# Substitutions in an antibody Fv against a terminase small subunit

Target, the terminase small subunit from Morganellaceae: AQTDTQESAQPFNLSNYGLNDMQVRFVEEYLIDLNRTAAYRRAGYKGEGNTAYVNASRLLRNAKVSRAIRDALGERSRRVKITQD

Starting Fv, with heavy (HC) and light (LC) chains each numbered sequentially: VH: DVQLQESGPSLVKPSQTLSLTCSVTGDSRDSNYWSWIRKFPGNRLEYMGYVNEEDGTLYNPSLKSRISITRDTSKNQYYLDLNSVTTEDTATYYCANITPVYWGQGTLVTVSA VL: DIVLTQSPATLSVTPGNSVSLSCRASQSVRRYLHWYQQKSHESPRLLIKAVSRTESGIPSRFSGSGSGTDFTLSINSVETEDFGMYFCQQSGYFPLTFGGGTKLEIK

A model of the two together, with the target as the first chain:
Amino acid sequence: AQTDTQESAQPFNLSNYGLNDMQVRFVEEYLIDLNRTAAYRRAGYKGEGNTAYVNASRLLRNAKVSRAIRDALGERSRRVKITQD
Amino acid sequence: DVQLQESGPSLVKPSQTLSLTCSVTGDSRDSNYWSWIRKFPGNRLEYMGYVNEEDGTLYNPSLKSRISITRDTSKNQYYLDLNSVTTEDTATYYCANITPVYWGQGTLVTVSA
Amino acid sequence: DIVLTQSPATLSVTPGNSVSLSCRASQSVRRYLHWYQQKSHESPRLLIKAVSRTESGIPSRFSGSGSGTDFTLSINSVETEDFGMYFCQQSGYFPLTFGGGTKLEIK
């Protein structure tokens, strides 16, 4: 069927990834601008300069966080592969 | 901060490959995604695609298999190759990260016989 | 592709007056809507991300609002340095798309 817009993905739900509250906030902030250190600080984590960068990088490598981000970016691109013409 | 600078030819003949380099200076470690964007005559902007730190890419379907974006981390550079150009590829080409958006100064590429 | 329709195409204003620029998306982009300024012979400059989050260094006279499909950039008390092109951009769906722009010019 060619109902691309009607059969959109279910709302993406971060609660299914086993993330704690701070990790949820980090993922949400990261998806805005894809900037690890800025998202880390906006999510409310403490730390400055290199410490914030290192810890943000560790968060990005966390298996649950990484999967949530990958799936969210996949949802963002899913509509591109569905031909509407 | 982060500075981006495009370099490459300003004139390319039809059917050739347009190759551009983006050189990144400053503290770029927070940016995971590096993009190319072009502005056509008449002020229309088109997002072309990105490459990330894992060499993953995502390209605008309008460019299909003509586009390749790659990077060389050791030089802090990333590259655009656009194959089989036509006069409709004449545009100002910008390199940028996605967000926070650092934009290069832009380089006008004219495709003409 | 998500189409972003900006209106008006051109907006003439006397410095000191306030303006609002409209961006309408063909479908909801949630909060993934951003605003850029581009002056003649310059690269685009990010003003506002995620609808209403003003970037560091951007004058407080710039503000953004809206939700879903209808978004507004407001400039209170326009200054002469504000003249130029303004673009909205969405990042909720790939490919990322830009609006056609609004030219802000002196009246």
């Amino acid at each position: 069927a060619q109902t691309d817009t009607q059969e959109s993905a279910q709302p993406f739900n971060l609660s299914n990834y086993g993330l704690n509250d701070m990790q949820v906030r980090f993922v949400e902030e990261y998806l805005i601008d894809l900037n690890r250190t800025a998202a880390y600080r906006r999510a409310g984590y403490k730390g400055e300069g290199n410490t914030a960068y290192v810890n943000a990088s560790r968060l990005l490598r966390n298996a649950k966080v990484s999967r949530a981000i990958r799936d969210a970016l996949g949802e963002r691109s899913r509509r591109v592969k569905i031909t509407q013409d | 901060d982060v500075q981006l600078q495009e370099s490459g030819p300003s004139l390319v003949k039809p059917s050739q490959t347009l190759s551009l380099t983006c050189s990144v200076t400053g503290d770029s470690r927070d940016s995971n995604y590096w993009s190319w964007i072009r502005k056509f005559p008449g002020n229309r902007l088109e997002y072309m695609g990105y490459v990330n730190e894992e060499d993953g890419t995502l390209y605008n379907p309008s460019l299909k298999s003509r586009i390749s974006i790659t990077r060389d981390t050791s030089k802090n550079q990333y590259y655009l190759d656009l194959n089989s150009v036509t006069t409709e590829d004449t545009a100002t080409y910008y390199c940028a990260n996605i967000t926070p958006v650092y934009w290069g100064q832009g380089t006008l590429v004219t495709v003409s016989a | 592709d998500i189409v972003l329709t900006q209106s008006p195409a051109t907006l003439s204003v006397t410095p000191g007056n306030s303006v609002s620029l409209s961006c309408r998306a063909s479908q909801s982009v949630r909060r993934y809507l951003h605003w850029y300024q581009q002056k003649s012979h310059e690269s685009p400059r990010l003003l506002i991300k995620a609808v209403s989050r003003t970037e560091s260094g951007i004058p407080s006279r710039f503000s953004g609002s809206g939700s879903g499909t209808d978004f507004t950039l407001s400039i209170n008390s326009v200054e002469t340095e504000d003249f130029g092109m303004y673009f909205c951009q969405q990042s909720g769906y790939f490919p990322l798309t830009f609006g056609g722009g609004t030219k802000l010019e002196i009246k």

All structures and binding changes described here were predicted by computation, and none was observed experimentally.

## Trial 1: HC S31Y

With HC S31Y in place, the Fv was predicted to bind better. The serine in CDR-H1 had no steady partner, whereas tyrosine lay against target N35 and hydrogen-bonded to it. The larger side chain probably bridged a gap that serine could not. This variant became the parent sequence.

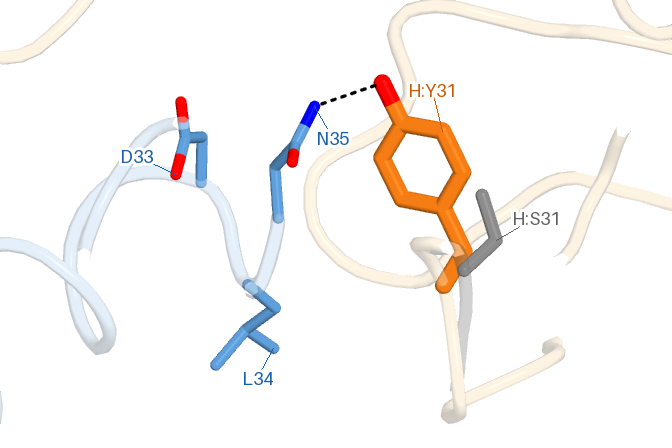
HC S31Y beside target D33, L34 and N35, with the old side chain gray, the new one orange and target residues blue. Only one of the repeated predictions is pictured each time, with dashes for its possible hydrogen bonds; the text counts only contacts that most of the models share.

## Trial 2: HC D30F

The predicted consequence of HC D30F was greatly weakened binding. Aspartate had touched target N35 and hydrogen-bonded to T37 and, backbone to backbone, to R36. Phenylalanine exchanged these for contact with target Y53. HC R29 also lost its backbone bond to target R36, although HC N32 gained a bond there. The bulky ring likely disturbed the loop's polar fit, and it was discarded.

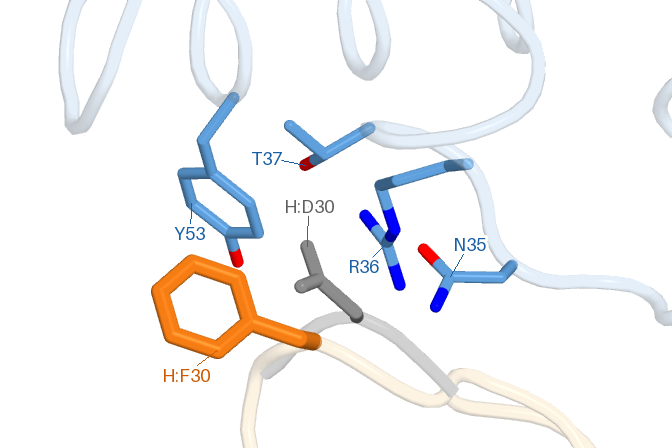
HC D30F with target N35, R36, T37 and Y53.

## Trial 3: HC T57S and LC Y93L

The computed verdict on HC T57S with LC Y93L was beneficial. Neither residue at HC 57 held a target contact. In CDR-L3, tyrosine had rested on target P11, while leucine only grazed Q10 and P11. LC Y32 gained a hydrogen bond to the target E28 backbone, so the benefit may have been indirect. Both substitutions joined the parent sequence.

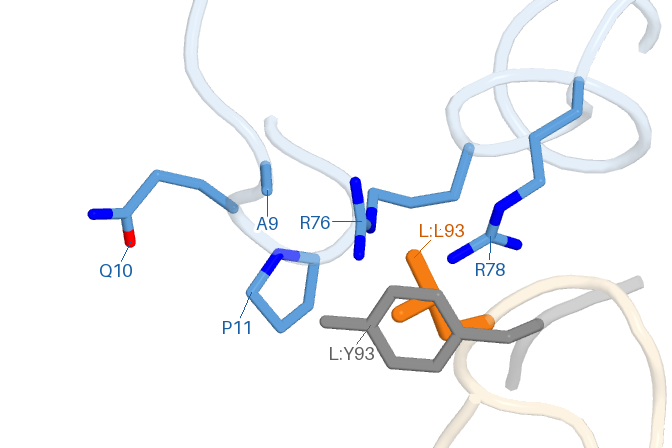
LC Y93L near target A9, Q10 and P11.

## Trial 4: HC Y33N, HC E53R, LC Y32H and LC L93P

Once these substitutions were made, the predicted interaction was severely undermined, and the parent sequence stayed. The Fv could not be placed reliably, leaving its new contacts unknown. Previously, HC Y33 had met target L73, and LC Y32 had engaged target E28, L31 and I32, while the other two positions made only glancing contact. Smaller polar replacements for the tyrosines may have cost hydrophobic packing.

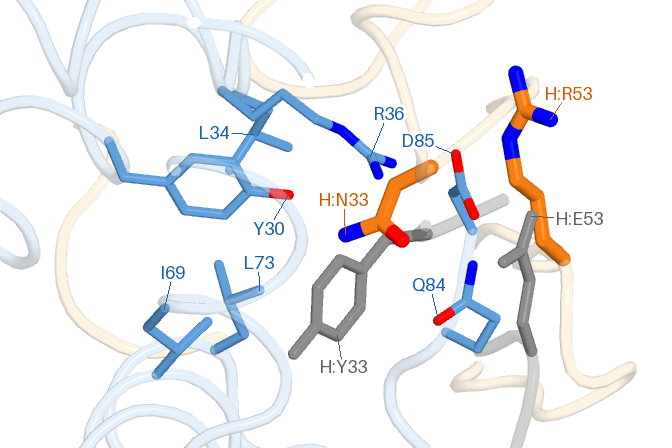
HC Y33N and E53R with target Y30, L34, R36 and L73.

## Trial 5: HC Y31H, LC A50F and LC G92M

With this trio in place, the Fv was expected to bind far worse, and no dependable binding arrangement emerged. HC Y31 had engaged target L34 and N35, LC A50 had sat against target I32, and LC G92 had brushed target F12. Enlarging the small LC residues could have crowded the interface. None was kept.

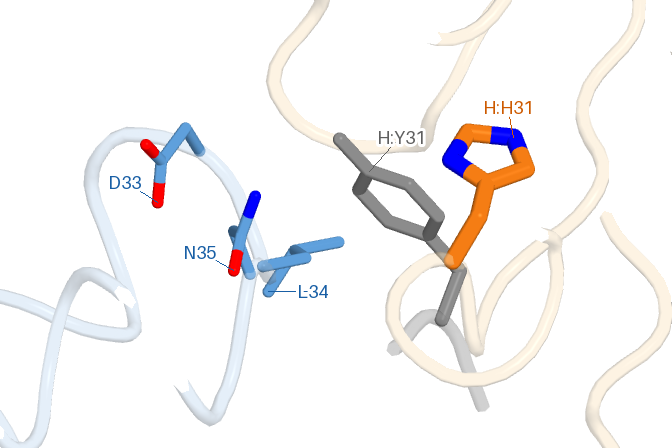
HC Y31H beside target D33, L34 and N35.

## Trial 6: HC R29S, HC Y31V, LC S28D and LC G92R

The modelled consequence of this set was much weaker binding, and it was dropped. HC S29 still touched target Y53 but lacked arginine's hydrogen bonds to R36 and N50. HC V31 let go of target L34 and N35. LC D28 lost a faint contact with target P11, and LC R92 skimmed target A72 instead of F12. The Fv shifted and HC D30 lost its backbone bond to target R36, suggesting that CDR-H1 had loosened.

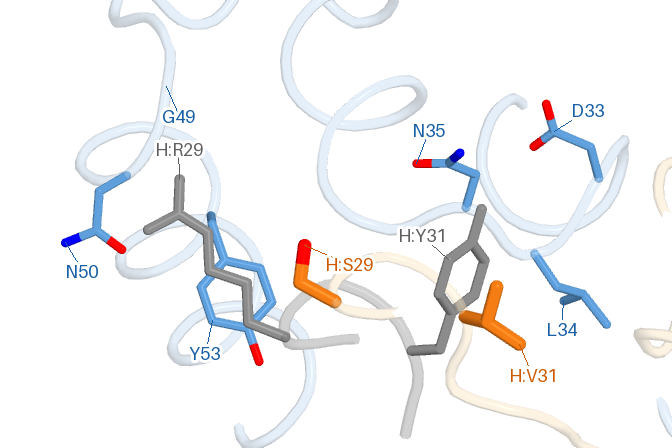
HC R29S and Y31V with target L34, N35, N50 and Y53.

## Trial 7: HC R29V and HC Y33I

The computed verdict on HC R29V with Y33I was strongly detrimental, and both were rejected. Arginine had engaged target R36, N50 and Y53, and tyrosine had reached target L73. Shorter, branched side chains may have lacked the necessary reach, but the complex was too uncertain to show their contacts.

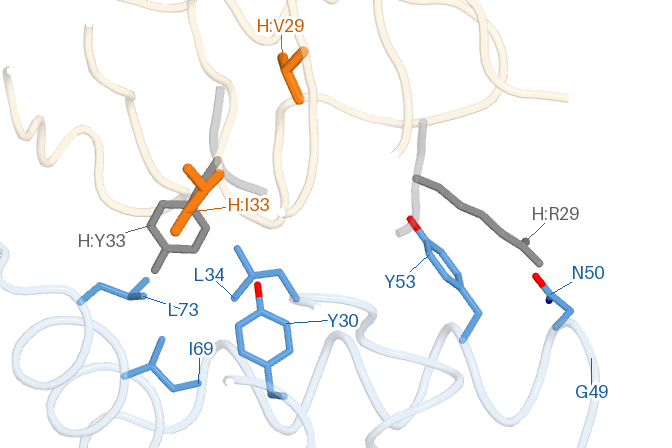
HC R29V and Y33I with target N50, Y53 and L73.

## Trial 8: HC D30H, HC Y33T, HC S57K and LC R53K

Once these substitutions were introduced, the modelled interaction was badly undermined. HC H30 preserved aspartate's hydrogen bonds, LC K53 kept the salt bridge to target E29, and HC 57 remained unengaged. However, HC T33 lost target L73 and merely brushed L34. The Fv shifted, gaining contacts elsewhere but breaking the bonds from HC R29 to target R36 and LC Y32 to target E28. The gains apparently did not compensate, and the parent sequence stood.

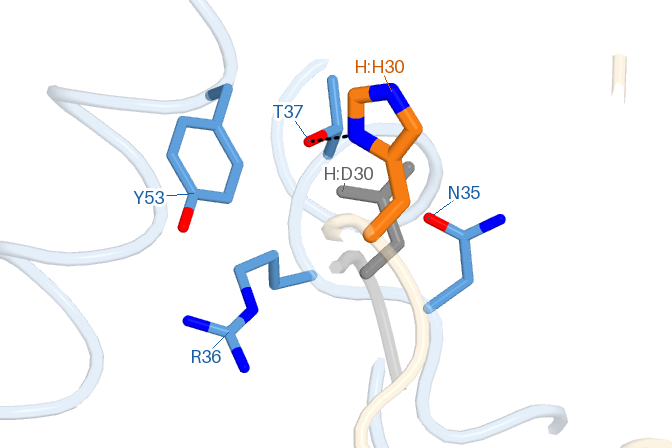
HC D30H with target N35, R36, T37 and Y53.

## Trial 9: HC N32R, HC Y50T, LC S91V and LC L93I

With this set in place, the Fv was predicted to bind about as well as the parent sequence, which was retained. HC R32 and LC V91 made marginal contacts, as their predecessors had. HC T50 lost a faint touch on target L73, as did LC I93 on target Q10 and P11, while LC H34 gained a hold on target I32. These changes were presumably minor or offsetting.

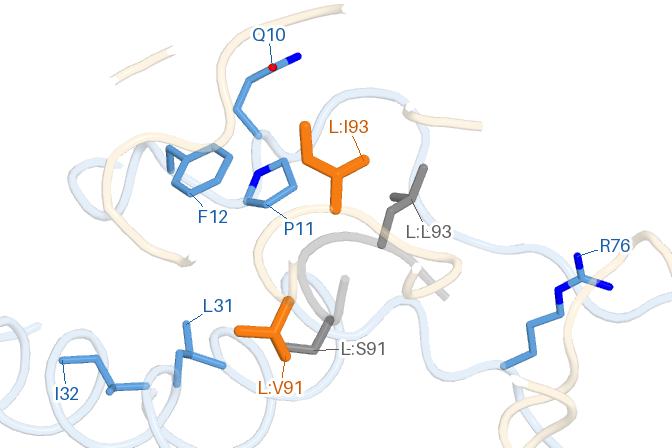
LC S91V and L93I near target Q10, P11, L31 and I32.

## Trial 10: HC G56V, HC L58V, HC T99G and LC R30S

The predicted consequence of these substitutions was strengthened binding, and all entered the parent sequence. In CDR-H2, V56 newly met target E75, V58 added E75 to the existing target G74 contact, and HC Y50 settled against target L73. HC G99 loosened contact with target D33, and LC S30 gave up a salt bridge to target E28. Broader CDR-H2 packing plausibly outweighed those losses, although no substitution was tested alone.

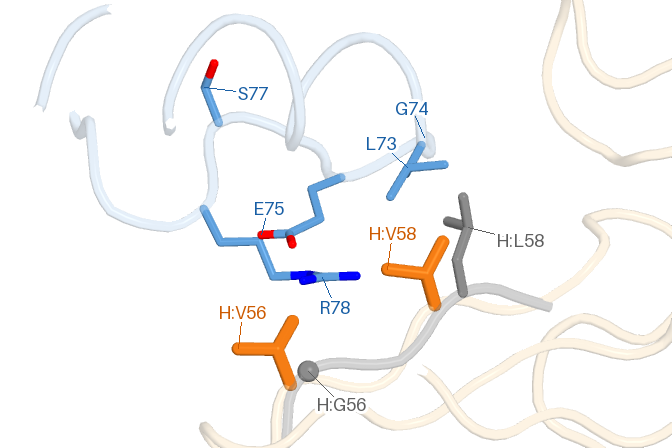
HC G56V and L58V beside target L73, G74 and E75.

## Trial 11: HC D30S, HC Y31P, HC Y50F and LC L93I

The computed verdict on this variant was highly detrimental, and it was set aside. HC S30 and P31 lost the hydrogen bonds to target N35, R36 and T37. HC F50 still lay against target L73 but, lacking a hydroxyl, no longer bonded to its backbone. LC I93 kept target P11 and added S8. The lost polar contacts seemed the likeliest cause.

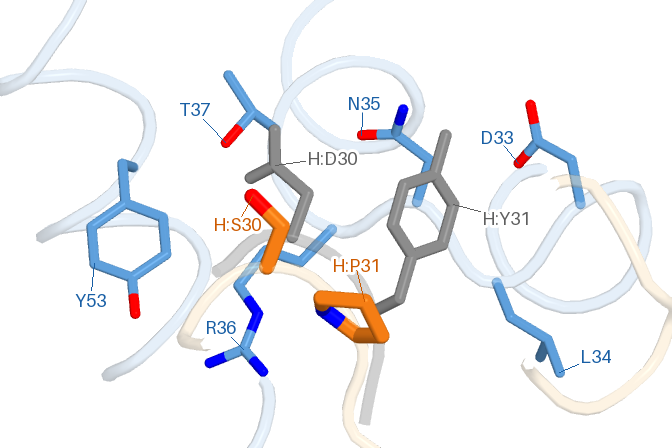
HC D30S and Y31P with target L34, N35, R36 and T37.

## Trial 12: HC Y33S, HC I98V and LC Y32R

Once these three were made, the predicted interaction was sharply weakened, so none was kept. HC V98 maintained contact with target L34, but HC S33 lost target Y30 and L73. LC R32 retained target L31 while losing I32 and the E28 backbone bond. Neither serine nor arginine appeared to replace a tyrosine's broad packing surface.

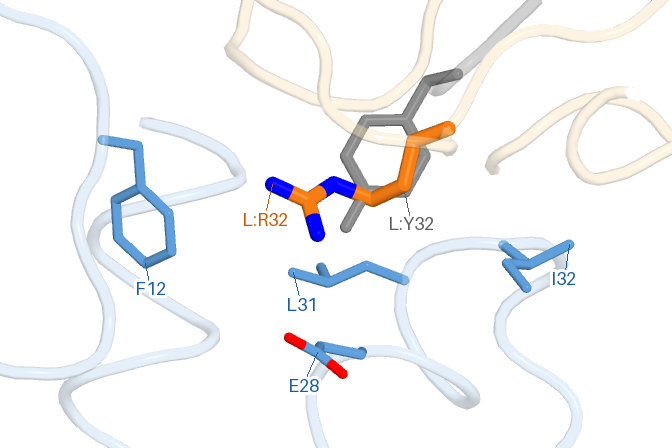
LC Y32R with target F12, E28, L31 and I32.

## Trial 13: HC N97S and LC Y32H

With HC N97S and LC Y32H in place, the Fv was expected to bind far worse. HC 97 lost only a faint contact with target D33. Histidine, like arginine before it, held target L31 but missed I32 and the E28 backbone, making it the likelier cause. The parent sequence was unchanged.

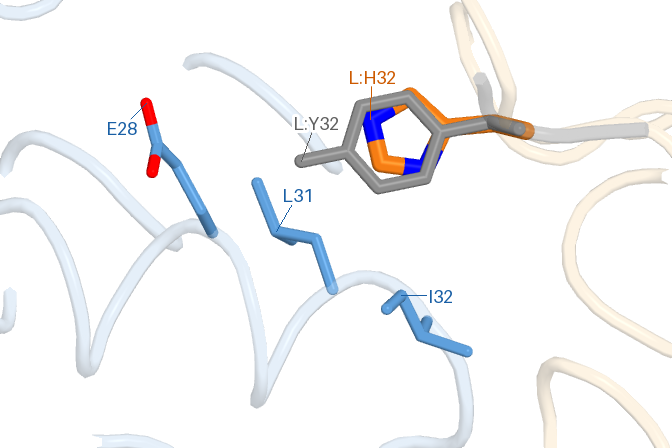
LC Y32H with target E28, L31 and I32.

## Trial 14: HC N32A, HC I98G and HC P100M

The modelled consequence of this trio was stronger binding, and all three were carried forward. HC A32 grazed target Y30 and R36 as asparagine had, HC G98 made less contact with target L34, and HC 100 stayed unengaged. HC Y31 and LC H34 also lost some packing. The contacts did not explain the improvement.

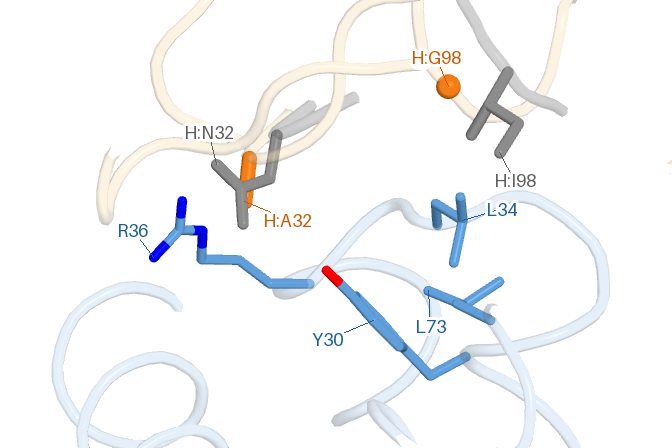
HC N32A and I98G near target Y30, L34 and R36.

## Trial 15: HC R29P, LC Y32F and LC F94Y

The computed verdict on this combination was detrimental, and it was dropped. All three positions kept their packing, including LC 94 against target L73 and G74. However, HC P29 lost the hydrogen bond to target N50, and LC F32 lost that to the target E28 backbone. This suggested that the polar tips of arginine and tyrosine contributed beyond their bulk.

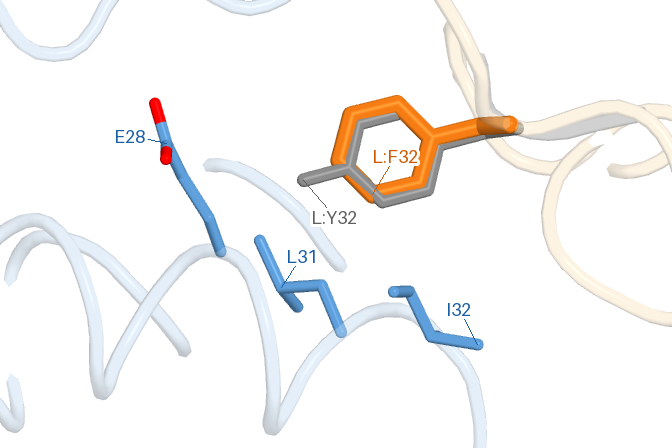
LC Y32F with target E28, L31 and I32.

## Trial 16: LC H34L

Once LC H34L was made, the predicted interaction was essentially preserved. Histidine and leucine each only skimmed target I32, so little was probably at stake. The parent sequence kept histidine.

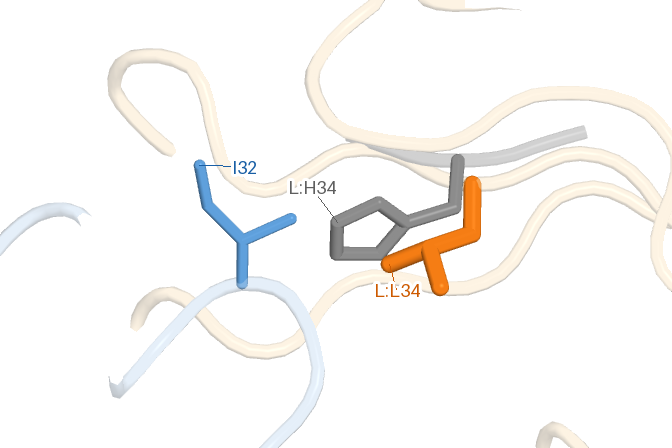
LC H34L beside target I32.

## Trial 17: LC S28K

With LC S28K in place, the Fv was predicted to bind about the same. Both residues brushed target P11, and the added charge found no acidic partner. Serine was retained.

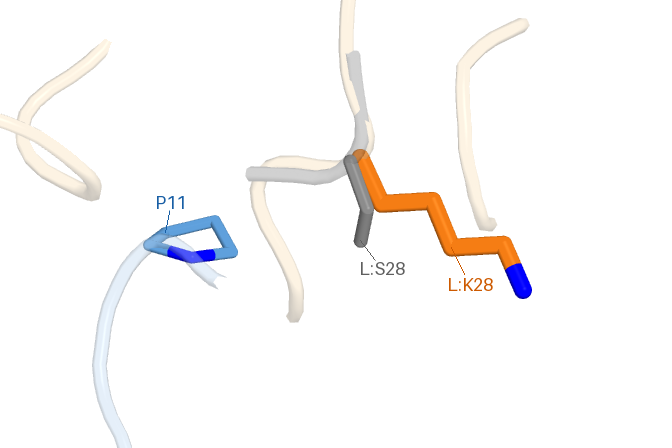
LC S28K beside target P11.

## Trial 18: HC Y33L, HC S57H, LC Q27R and LC R53K

The predicted consequence of this set was weakened binding, and it was rejected. HC L33 only grazed target Y30, L34 and L73, where tyrosine had fitted closely, and HC 57 still lacked a partner. LC R27 lost a hydrogen bond to the target A9 backbone. Salt bridges from LC 53 to target E29 and LC R31 to target E28 also disappeared. Any of these losses could have contributed.

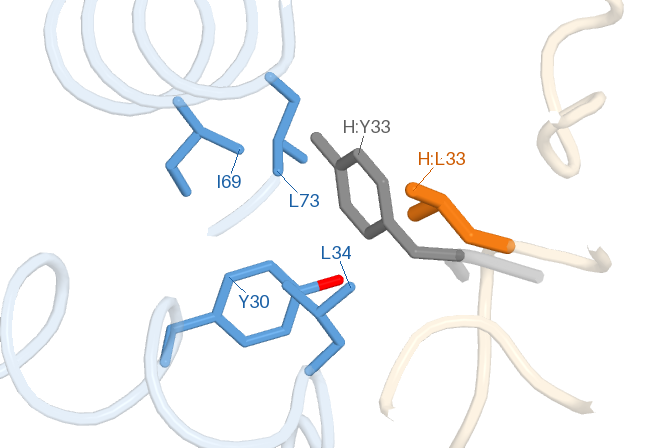
HC Y33L with target Y30, L34, I69 and L73.

## The final design

The best design came from trial 14 and was predicted to bind far better than the starting Fv, with a confidently modelled interface. It carried HC S31Y, N32A, G56V, T57S, L58V, I98G, T99G and P100M, plus LC R30S and Y93L.

Final sequence: VH: DVQLQESGPSLVKPSQTLSLTCSVTGDSRDYAYWSWIRKFPGNRLEYMGYVNEEDVSVYNPSLKSRISITRDTSKNQYYLDLNSVTTEDTATYYCANGGMVYWGQGTLVTVSA VL: DIVLTQSPATLSVTPGNSVSLSCRASQSVSRYLHWYQQKSHESPRLLIKAVSRTESGIPSRFSGSGSGTDFTLSINSVETEDFGMYFCQQSGLFPLTFGGGTKLEIK

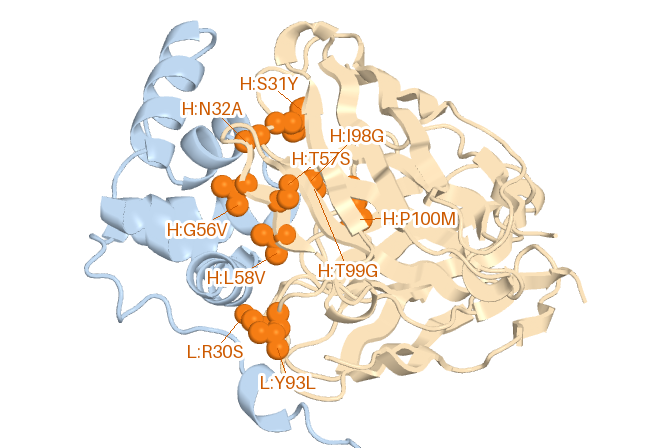
The final complex, with the target pale blue, the Fv pale orange and side chains differing from the start as orange spheres.

## What the target wanted from a binder

The predictions favored a CDR-H1 that hydrogen-bonded to target N35, R36, T37 and N50, using arginine at HC 29, aspartate at HC 30 and tyrosine at HC 31. Single substitutions supported the latter two. They also favored tyrosine at HC 33, against target Y30, L34 and L73, and at LC 32, where it covered target L31 and I32 and bonded to the E28 backbone. Every replacement of those two tyrosines accompanied weaker predicted binding, although always alongside other substitutions.

Around this core, the favored design set HC Y50, V56 and V58 and LC F94 against target L73 to E75. Basic LC R31, K49 and R53 paired with the target's acidic E28, E29 and D33. LC 28 and 34 each tolerated the substitution tried. The predictions argued against a bulky ring at HC 30, against shrinking the central tyrosines, and against trading hydrogen-bonding groups for hydrophobic contact alone.